Designing a nanobody against an Enterobacterales antitoxin

A tryptophan sits on one strand of the site studied here, which also takes in neighbouring strands, loops and a helix of an antitoxin from Enterobacterales. The binder is a nanobody. All structures and binding effects come from computation, not measurement.

Target: MTIMKTKYIVIIQRAWRNDSGIGIIYSSDQIGFDKRDKAIAHGFKLGEGDDFNIGVLVNDRLVSIDWMNKPVDTEPHVLREAEEQLCLI

Starting design: QVQLVESGGGLVQAGGSLRLSCAASGSTFGLNAMGWYRQAPGKQRDFLAVITSDGTAYYADSVKGRFTISRDNAKNTAYLQMNSLKVEDTAVYYCAATEGDYLSRFYWGQGTQVTVSS

The two are predicted to dock like this:
């Protein structure tokens, strides 16, 4: 029997560009919420002018990066890179 | 370039109400979210409320039940109805907006002063 546990975290994303390439830096205070709307409100508190998204964790694995309530990235390689940068894996 | 203009601030007695407006212009792609923040002297800027283009609203706990955010997409305008105002609501109120849903930047208005007297 598998118990699914969903948590929501705030992810702040910043693009970088230099002579070596382009990419995205992910950061998070790792505070998990059991309700999406609480994570969203938390993101707006933290991100005074900084863009942020909602990381959706199912059983501690990142399955989606959402803008508020809409998935904007579910590609496995993007999610794994975010997990590695955020030290979730 | 997106430009945001706040209006509706002023002096009001405690227990009173004000309605702030934020008119946006210059957006090529339309605004995904519009919101309100405030900053009192010597304090960090506080999030109050945000509303997405589909009308979904999110509030800080400190103002839930007293403040209502709404928007008119045809006018690119957001509103903040503030009821039951308290002296501690005295601050400069800023409108904010974003065009995107990924790697977006926020645009900020210049702010409007709200002063609540007892």
């Amino acid at each position: 029997m598998t118990i699914m546990k969903t948590k929501y975290i705030v992810i702040i994303q910043r693009a970088w560009r230099n002579d070596s390439g382009i990419g995205i830096i992910y950061s998070s205070d790792q505070i998990g919420f059991d309700k999406r709307d609480k994570a969203i409100a938390h993101g707006f508190k933290l991100g005074e002018g900084d863009d942020f998204n909602i990381g959706v964790l199912v059983n501690d694995r990142l399955v989606s990066i959402d803008w508020m309530n809409k998935p904007v990235d579910t590609e496995p390689h993007v999610l794994r890179e975010a997990e590695e940068q955020l030290c979730l894996i | 370039q997106v430009q945001l203009v706040e209006s509706g601030g002023g002096l009001v007695q405690a227990g009173g109400s004000l309605r702030l407006s934020c008119a946006a212009s210059g957006s090529t792609f339309g605004l995904n979210a519009m919101g309100w923040y405030r900053q009192a002297p010597g304090k960090q800027r506080d999030f109050l409320a945000v509303i997405t283009s589909d009308g979904t609203a999110y509030y800080a706990d400190s103002v839930k039940g007293r403040f209502t955010i709404s928007r008119d997409n045809a006018k690119n305008t957001a509103y903040l109805q503030m009821n039951s105002l308290k002296v501690e609501d005295t601050a400069v109120y800023y409108c904010a907006a974003t065009e995107g849903d990924y790697l977006s930047r926020f645009y900020w208005g210049q702010g409007t002063q709200v002063t609540v007297s007892s």

Numbering is sequential along each chain, not by an antibody scheme. Swapped residues belong to the binder, and the partners they touch belong to the target. Each design is compared with the working design, the best so far.

In CDR3, Gly100 grazes the target's Trp67, and Ser104 makes a backbone hydrogen bond to Asp51. What follows from Gly100 to His with Ser104 to Leu?

Result: Predicted affinity decreases sharply, and no reliable pose emerges. Two larger side chains may crowd the loop.

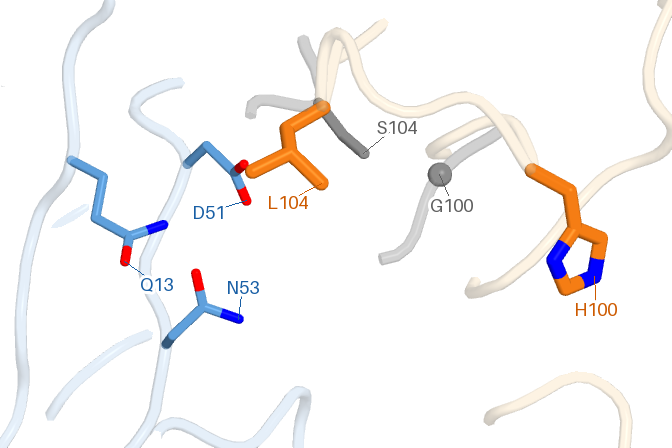
Gly100 to His and Ser104 to Leu on the earlier pose near target Gln13, Asp51 and Asn53, with old side chains gray, new ones orange and target residues blue. Dashes in these pictures mark polar contacts in a single prediction; only those that persist from model to model count as bonds in the text.

Ala33 in CDR1 brushes Trp67 and Met68, while Asp101 in CDR3 has a backbone hydrogen bond to Asn53. How do Ala33 to Pro and Asp101 to Tyr fare?

Result: Predicted affinity increases, and both swaps are kept. Pro33 packs against Phe44, Trp67 and Met68, and Tyr101 against Trp67 and Val72. Added nonpolar contact probably outweighs the packing that binder Asn32 and Phe106 lose on Trp67 and Gly49, respectively.

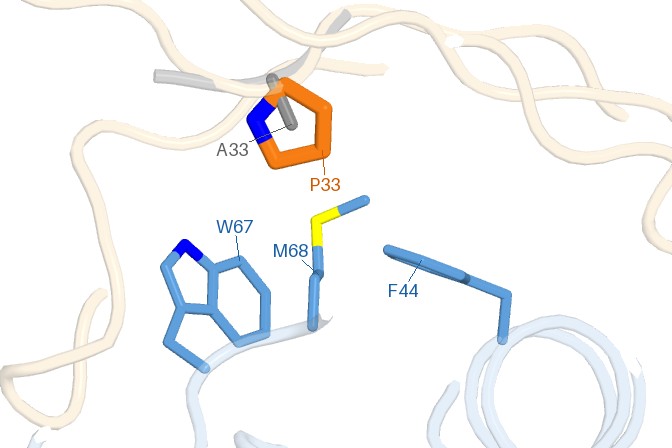
Ala33 to Pro beside target Phe44, Trp67 and Met68.

CDR3's Tyr102 now only skims Asp51, to which Ser104 keeps its backbone bond. What about Tyr102 to Phe with Ser104 to Lys?

Result: The pair increases predicted affinity and joins the working design. Phe102 lies against Ile24, Tyr26, Ile65, Val72 and Asp73, with backbone hydrogen bonds to Gln13 and Asn53. Lys104 keeps the backbone bond, adds a salt bridge to Asp51, packs against Trp67, and hydrogen-bonds to Asn53 and the Phe52 backbone. Binder Leu103 loses a backbone bond to Asp51. A hydrophobic ring and a complementary charge plausibly anchor the loop together.

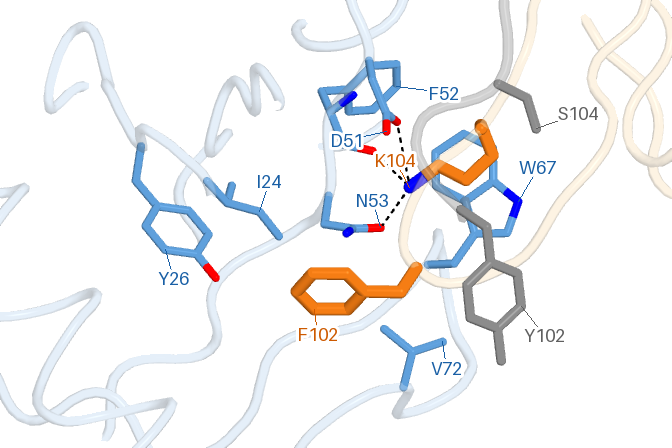
Tyr102 to Phe and Ser104 to Lys among target Ile24, Tyr26, Asp51, Asn53, Trp67 and Val72.

Ser53 and Thr56 in CDR2 have no lasting contact with the target. What do Ser53 to Ile and Thr56 to Asp do?

Result: Predicted affinity increases, so both carry forward. Ile53 still has no steady partner, but Asp56 hydrogen-bonds to Asn69. Binder Tyr58 also gains a bond to Asn69, and binder Asp54 a salt bridge to Lys70. This polar network may explain the gain.

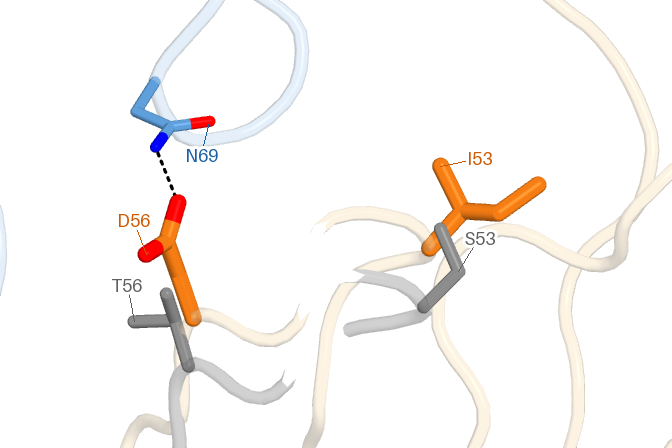
Thr56 to Asp and Ser53 to Ile, with target Asn69.

Asn32 in CDR1 now has a backbone hydrogen bond to Trp67, and Phe102 occupies the Ile24 patch. How do Asn32 to Tyr and Phe102 to Tyr compare?

Result: Predicted affinity decreases. Tyr32 makes no steady contact, Tyr102 retains only Gln13, Ile24 and Val72, and binder Pro33 leaves Phe44. The added hydroxyl may suit the largely nonpolar patch poorly, though either swap could be responsible.

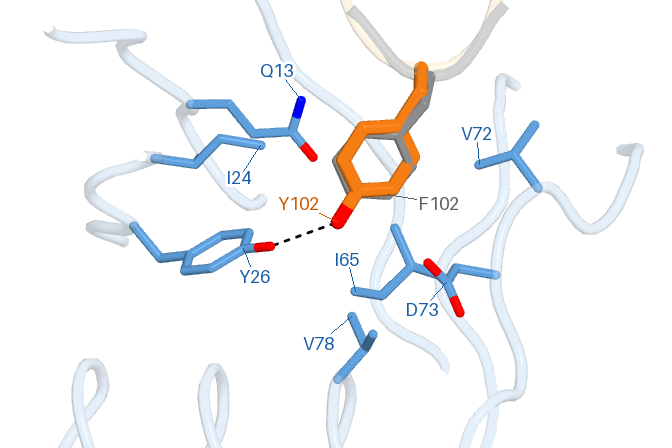
Phe102 to Tyr near target Gln13, Ile24, Tyr26, Ile65 and Val72.

Val50 in CDR2 rests on Phe44, and Thr98 in CDR3 on Trp67. What happens with Val50 to Lys and Thr98 to Gln?

Result: There is a large decrease in predicted affinity, with no dependable pose. Long polar side chains probably fit badly against these aromatic rings.

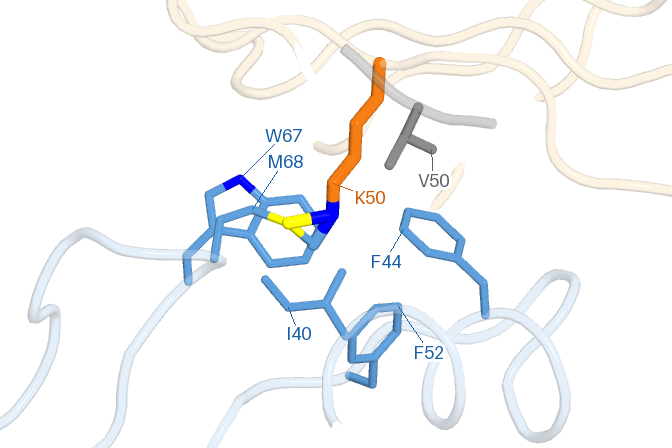
Val50 to Lys near target Ile40, Phe44, Trp67 and Met68.

Tyr59 in CDR2 grazes Ala41, while Phe102 covers the Ile24 patch. What comes of Tyr59 to Gly and Phe102 to Gln?

Result: Predicted affinity decreases and the pose shifts. Gly59 still grazes Ala41, but Gln102 only brushes Asp51. Binder Asn32 and Thr98 leave Trp67, and Leu103 leaves Ile24. New packing of binder Tyr37 and Phe106 on Glu48 apparently cannot make up for the missing ring.

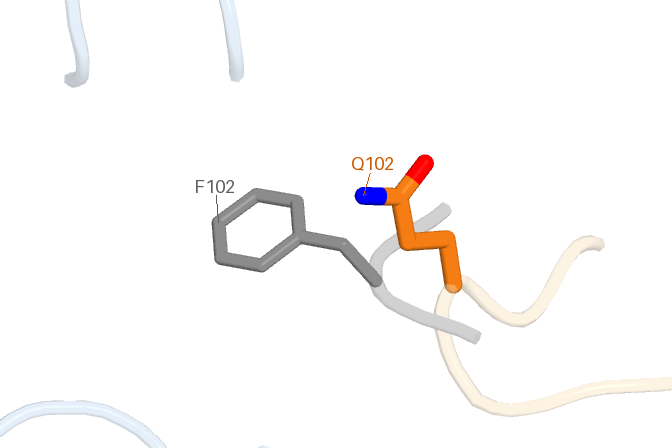
Phe102 to Gln, with the old binder overlaid on the new pose.

Phe102 contacts the Ile24 patch, and Lys104 pairs with Asp51. What is the effect of Phe102 to Tyr with Lys104 to Gln?

Result: These swaps decrease predicted affinity. Each new residue makes just a backbone hydrogen bond to Asp51. Binder Tyr101 gains packing on Trp67, but Asn32, Thr98 and Leu103 lose their contacts. Neutral glutamine cannot form the salt bridge, which may loosen the loop.

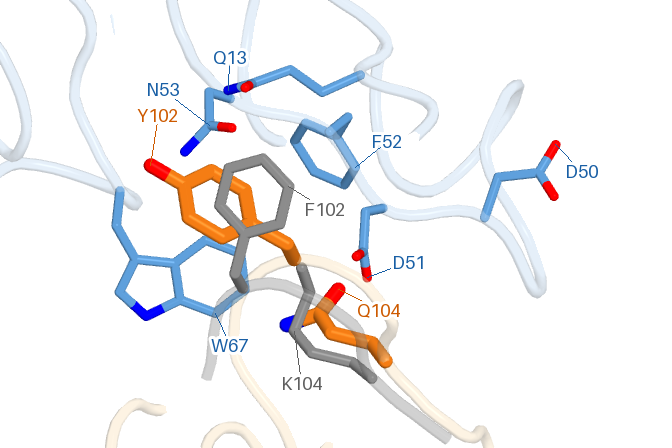
Phe102 to Tyr and Lys104 to Gln overlaid near target Gln13, Asp51, Asn53 and Trp67.

Val50 touches Phe44, and CDR2's Tyr58 packs against Asp37, Ile40 and Met68 while bonding to Asn69. How do Val50 to Leu and Tyr58 to Phe perform?

Result: Predicted affinity decreases steeply, leaving no trustworthy pose. Phenylalanine lacks tyrosine's hydrogen-bonding hydroxyl, and leucine may be the wrong shape for valine's space.

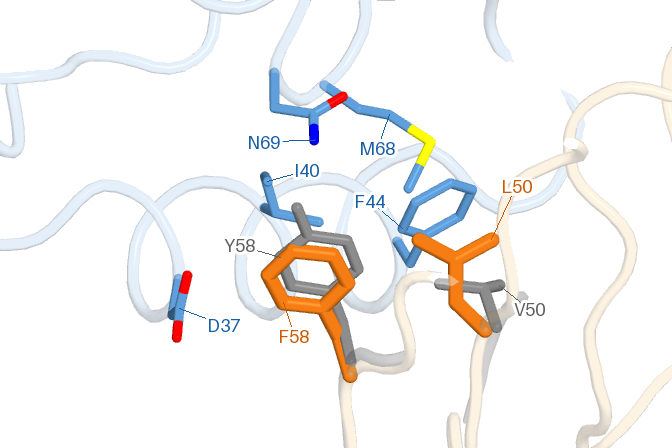
Val50 to Leu and Tyr58 to Phe on the earlier pose near target Asp37, Ile40, Phe44, Met68 and Asn69.

Phe102 and its CDR3 neighbour Leu103 both lean on Ile24. What about Phe102 to Met with Leu103 to Ser?

Result: A large decrease in predicted affinity follows. Neither new residue holds a contact, binder Asn32 and Thr98 leave Trp67, and Lys104 loses its backbone bond to Asp51. Flexible methionine and small, polar serine seem unable to hold the patch.

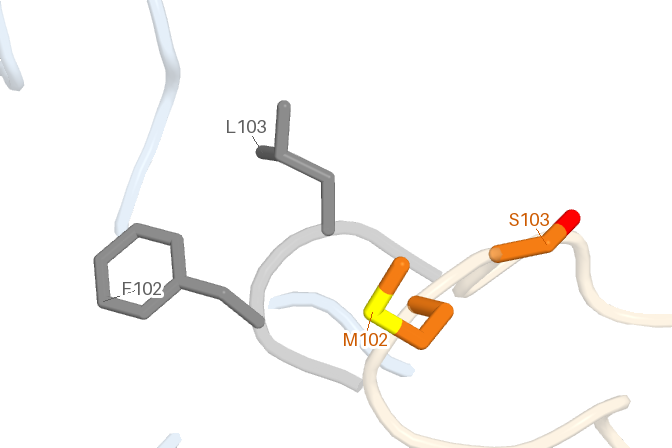
Phe102 to Met and Leu103 to Ser, with the old binder overlaid on the new pose.

Pro33 sits against Phe44, Trp67 and Met68, and Lys104 bridges to Asp51. What do Pro33 to Trp and Lys104 to Leu bring?

Result: Predicted affinity decreases greatly. Trp33 reaches only Phe44, and Leu104 merely skims Gly49 and Asp51. Binder Asn32 and Thr98 lose Trp67, and framework Phe47 loses Lys45. Excess bulk and the missing charge may both contribute.

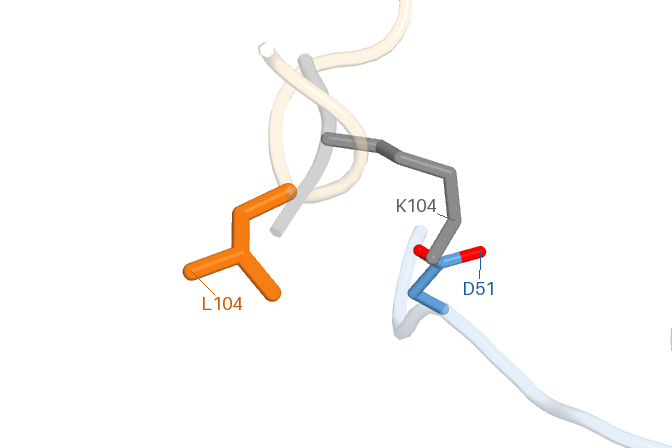
Lys104 to Leu overlaid beside target Asp51.

Phe102 packs around Ile24, and Lys104 engages Asp51, Phe52, Asn53 and Trp67. What follows from Phe102 to Gly and Lys104 to Gly?

Result: Predicted affinity decreases. Both glycines make only glancing contacts around Asp51, and binder Asn32, Phe47 and Thr98 again lose partners. Missing side chains are the likely cause, though the contacts do not explain why this costs less than some milder-looking swaps.

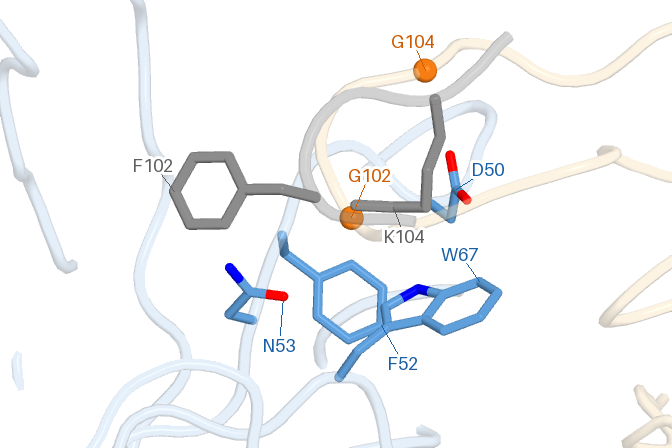
Phe102 to Gly and Lys104 to Gly overlaid near target Asp50, Phe52, Asn53 and Trp67.

Pro33 touches Phe44, Trp67 and Met68, while Tyr101 packs against Val72 and hydrogen-bonds to the Pro71 backbone. How do Pro33 to Ala and Tyr101 to Asp fare?

Result: Restoring these starting residues decreases predicted affinity. Ala33 only brushes Trp67 and Met68, Asp101 has no steady partner, and binder Asn32 and Phe47 lose contacts. This supports the value of the Pro33 and Tyr101 pair without separating the two.

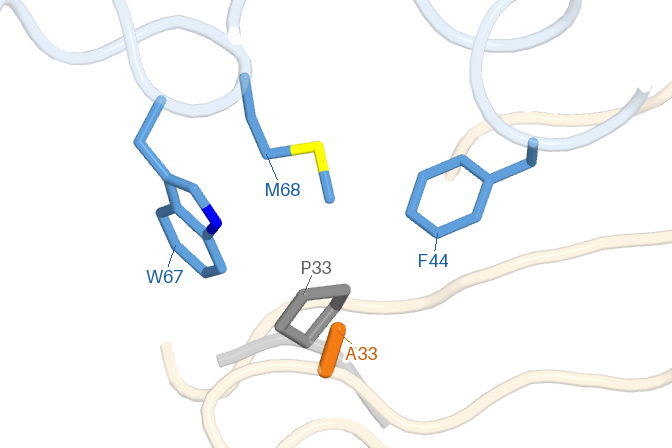
Pro33 to Ala beside target Phe44, Trp67 and Met68.

Tyr58 spans Asp37, Ile40, Met68 and Asn69, and Phe102 lies on the Ile24 patch. What happens with Tyr58 to Met and Phe102 to Ala?

Result: Predicted affinity decreases sharply, and no credible pose is found. Removing both rings probably weakens two separate anchors.

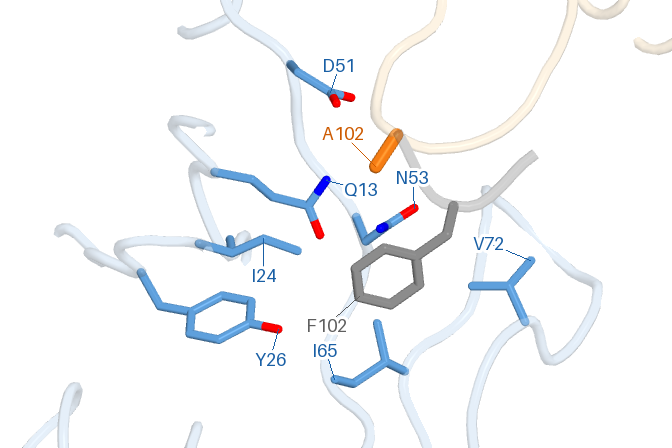
Phe102 to Ala on the earlier pose near target Ile24, Tyr26, Ile65 and Val72.

In CDR2, Val50 contacts Phe44 and Thr52 contacts Met68. What comes of Val50 to Gly with Thr52 to Trp?

Result: The decrease in predicted affinity is large, and the pose is unresolved. Glycine may leave a gap while tryptophan crowds Met68.

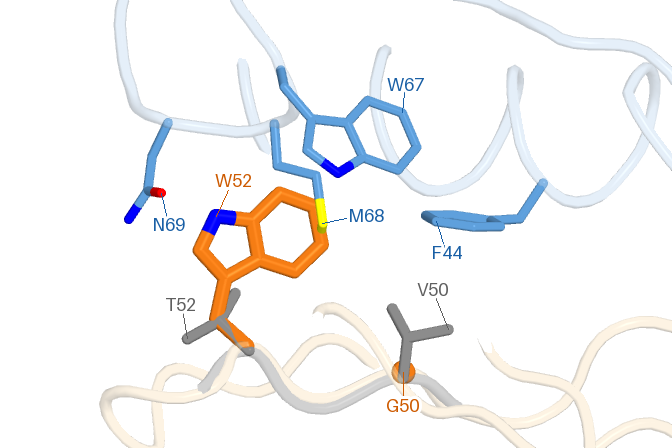
Val50 to Gly and Thr52 to Trp on the earlier pose near target Phe44, Trp67, Met68 and Asn69.

Asp54 in CDR2 pairs with Lys70, and Phe106 in CDR3 rests on Phe44. How do Asp54 to Arg and Phe106 to Gln compare?

Result: Predicted affinity decreases heavily, with no reliable pose. Arginine would likely repel Lys70, and glutamine gives up aromatic packing.

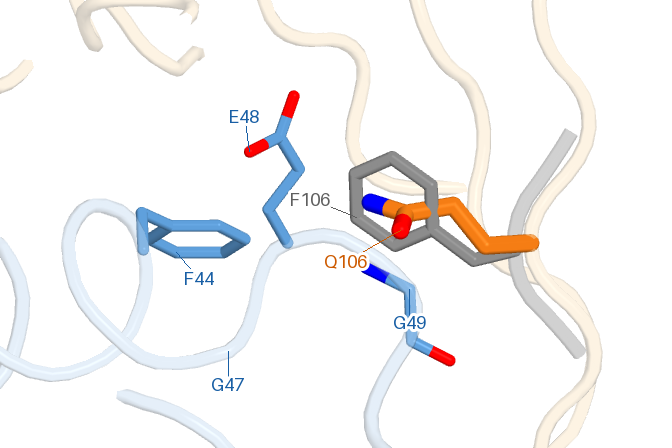
Phe106 to Gln on the earlier pose near target Phe44, Glu48 and Gly49.

Val50 packs against Phe44, and Phe102 bonds through its backbone to Gln13 and Asn53. What about Val50 to Leu with Phe102 to Pro?

Result: Again predicted affinity decreases steeply and no pose is dependable. Proline lacks both the aromatic ring and a backbone NH, and leucine may fit poorly.

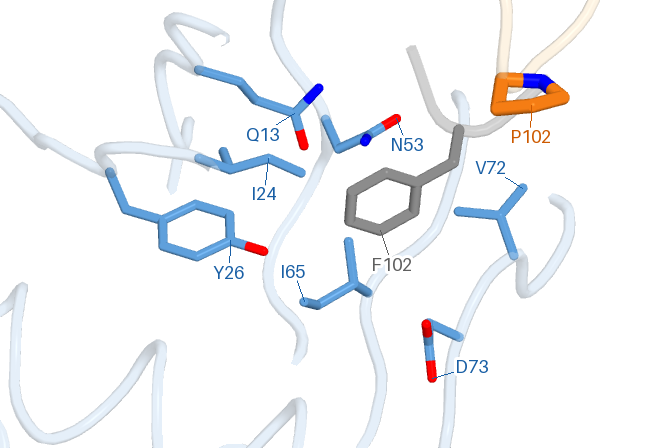
Phe102 to Pro on the earlier pose near target Gln13, Ile24, Tyr26 and Asn53.

Pro33 meets Phe44, Trp67 and Met68, and Leu103 meets Ile24. What is the effect of Pro33 to Phe and Leu103 to Asp?

Result: The swaps greatly decrease predicted affinity and yield no trustworthy pose. Phenylalanine may overfill proline's space, while aspartate sets a charge against nonpolar Ile24.

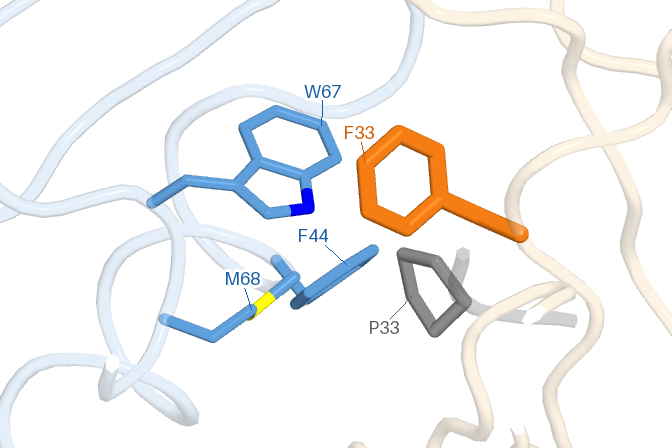
Pro33 to Phe beside target Phe44, Trp67 and Met68.

The best design overall is the fourth, carrying Pro33, Ile53, Asp56, Tyr101, Phe102 and Lys104. Its predicted affinity is far above the start's, and its modelled interface is moderately confident.

Final design: QVQLVESGGGLVQAGGSLRLSCAASGSTFGLNPMGWYRQAPGKQRDFLAVITIDGDAYYADSVKGRFTISRDNAKNTAYLQMNSLKVEDTAVYYCAATEGYFLKRFYWGQGTQVTVSS

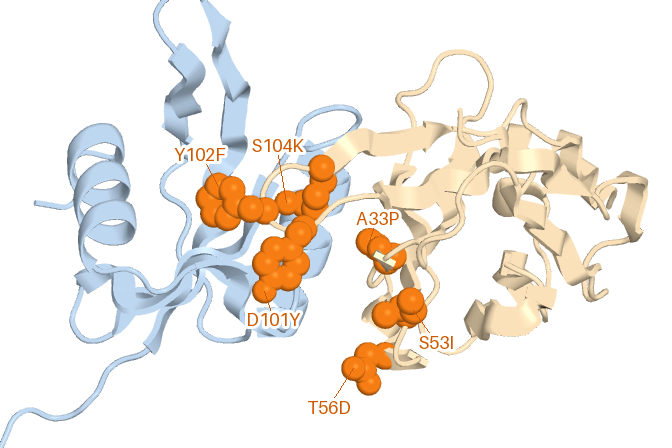
The final complex, with the target pale blue, the binder pale orange and side chains that differ from the start as orange spheres.

Because swaps came in pairs, single-position preferences remain inferences. The predictions favor close packing around the target's Phe44, Trp67 and Met68, from compact binder residues Pro33, Val50, Thr52 and Thr98 and aromatic Tyr37, Phe47 and Phe106. In CDR3 they favor Tyr101 against Val72, hydrophobic Phe102 and Leu103 on the Ile24 patch, and positive Lys104 at Asp51. In CDR2 they favor acidic Asp54 facing Lys70, with Asp56 and Tyr58 bonding to Asn69. They argue against large aromatics at binder positions 33 and 52, polar side chains at 103 and 106, a positive charge at 54, and replacing Val50, Tyr58, Phe102 or Lys104.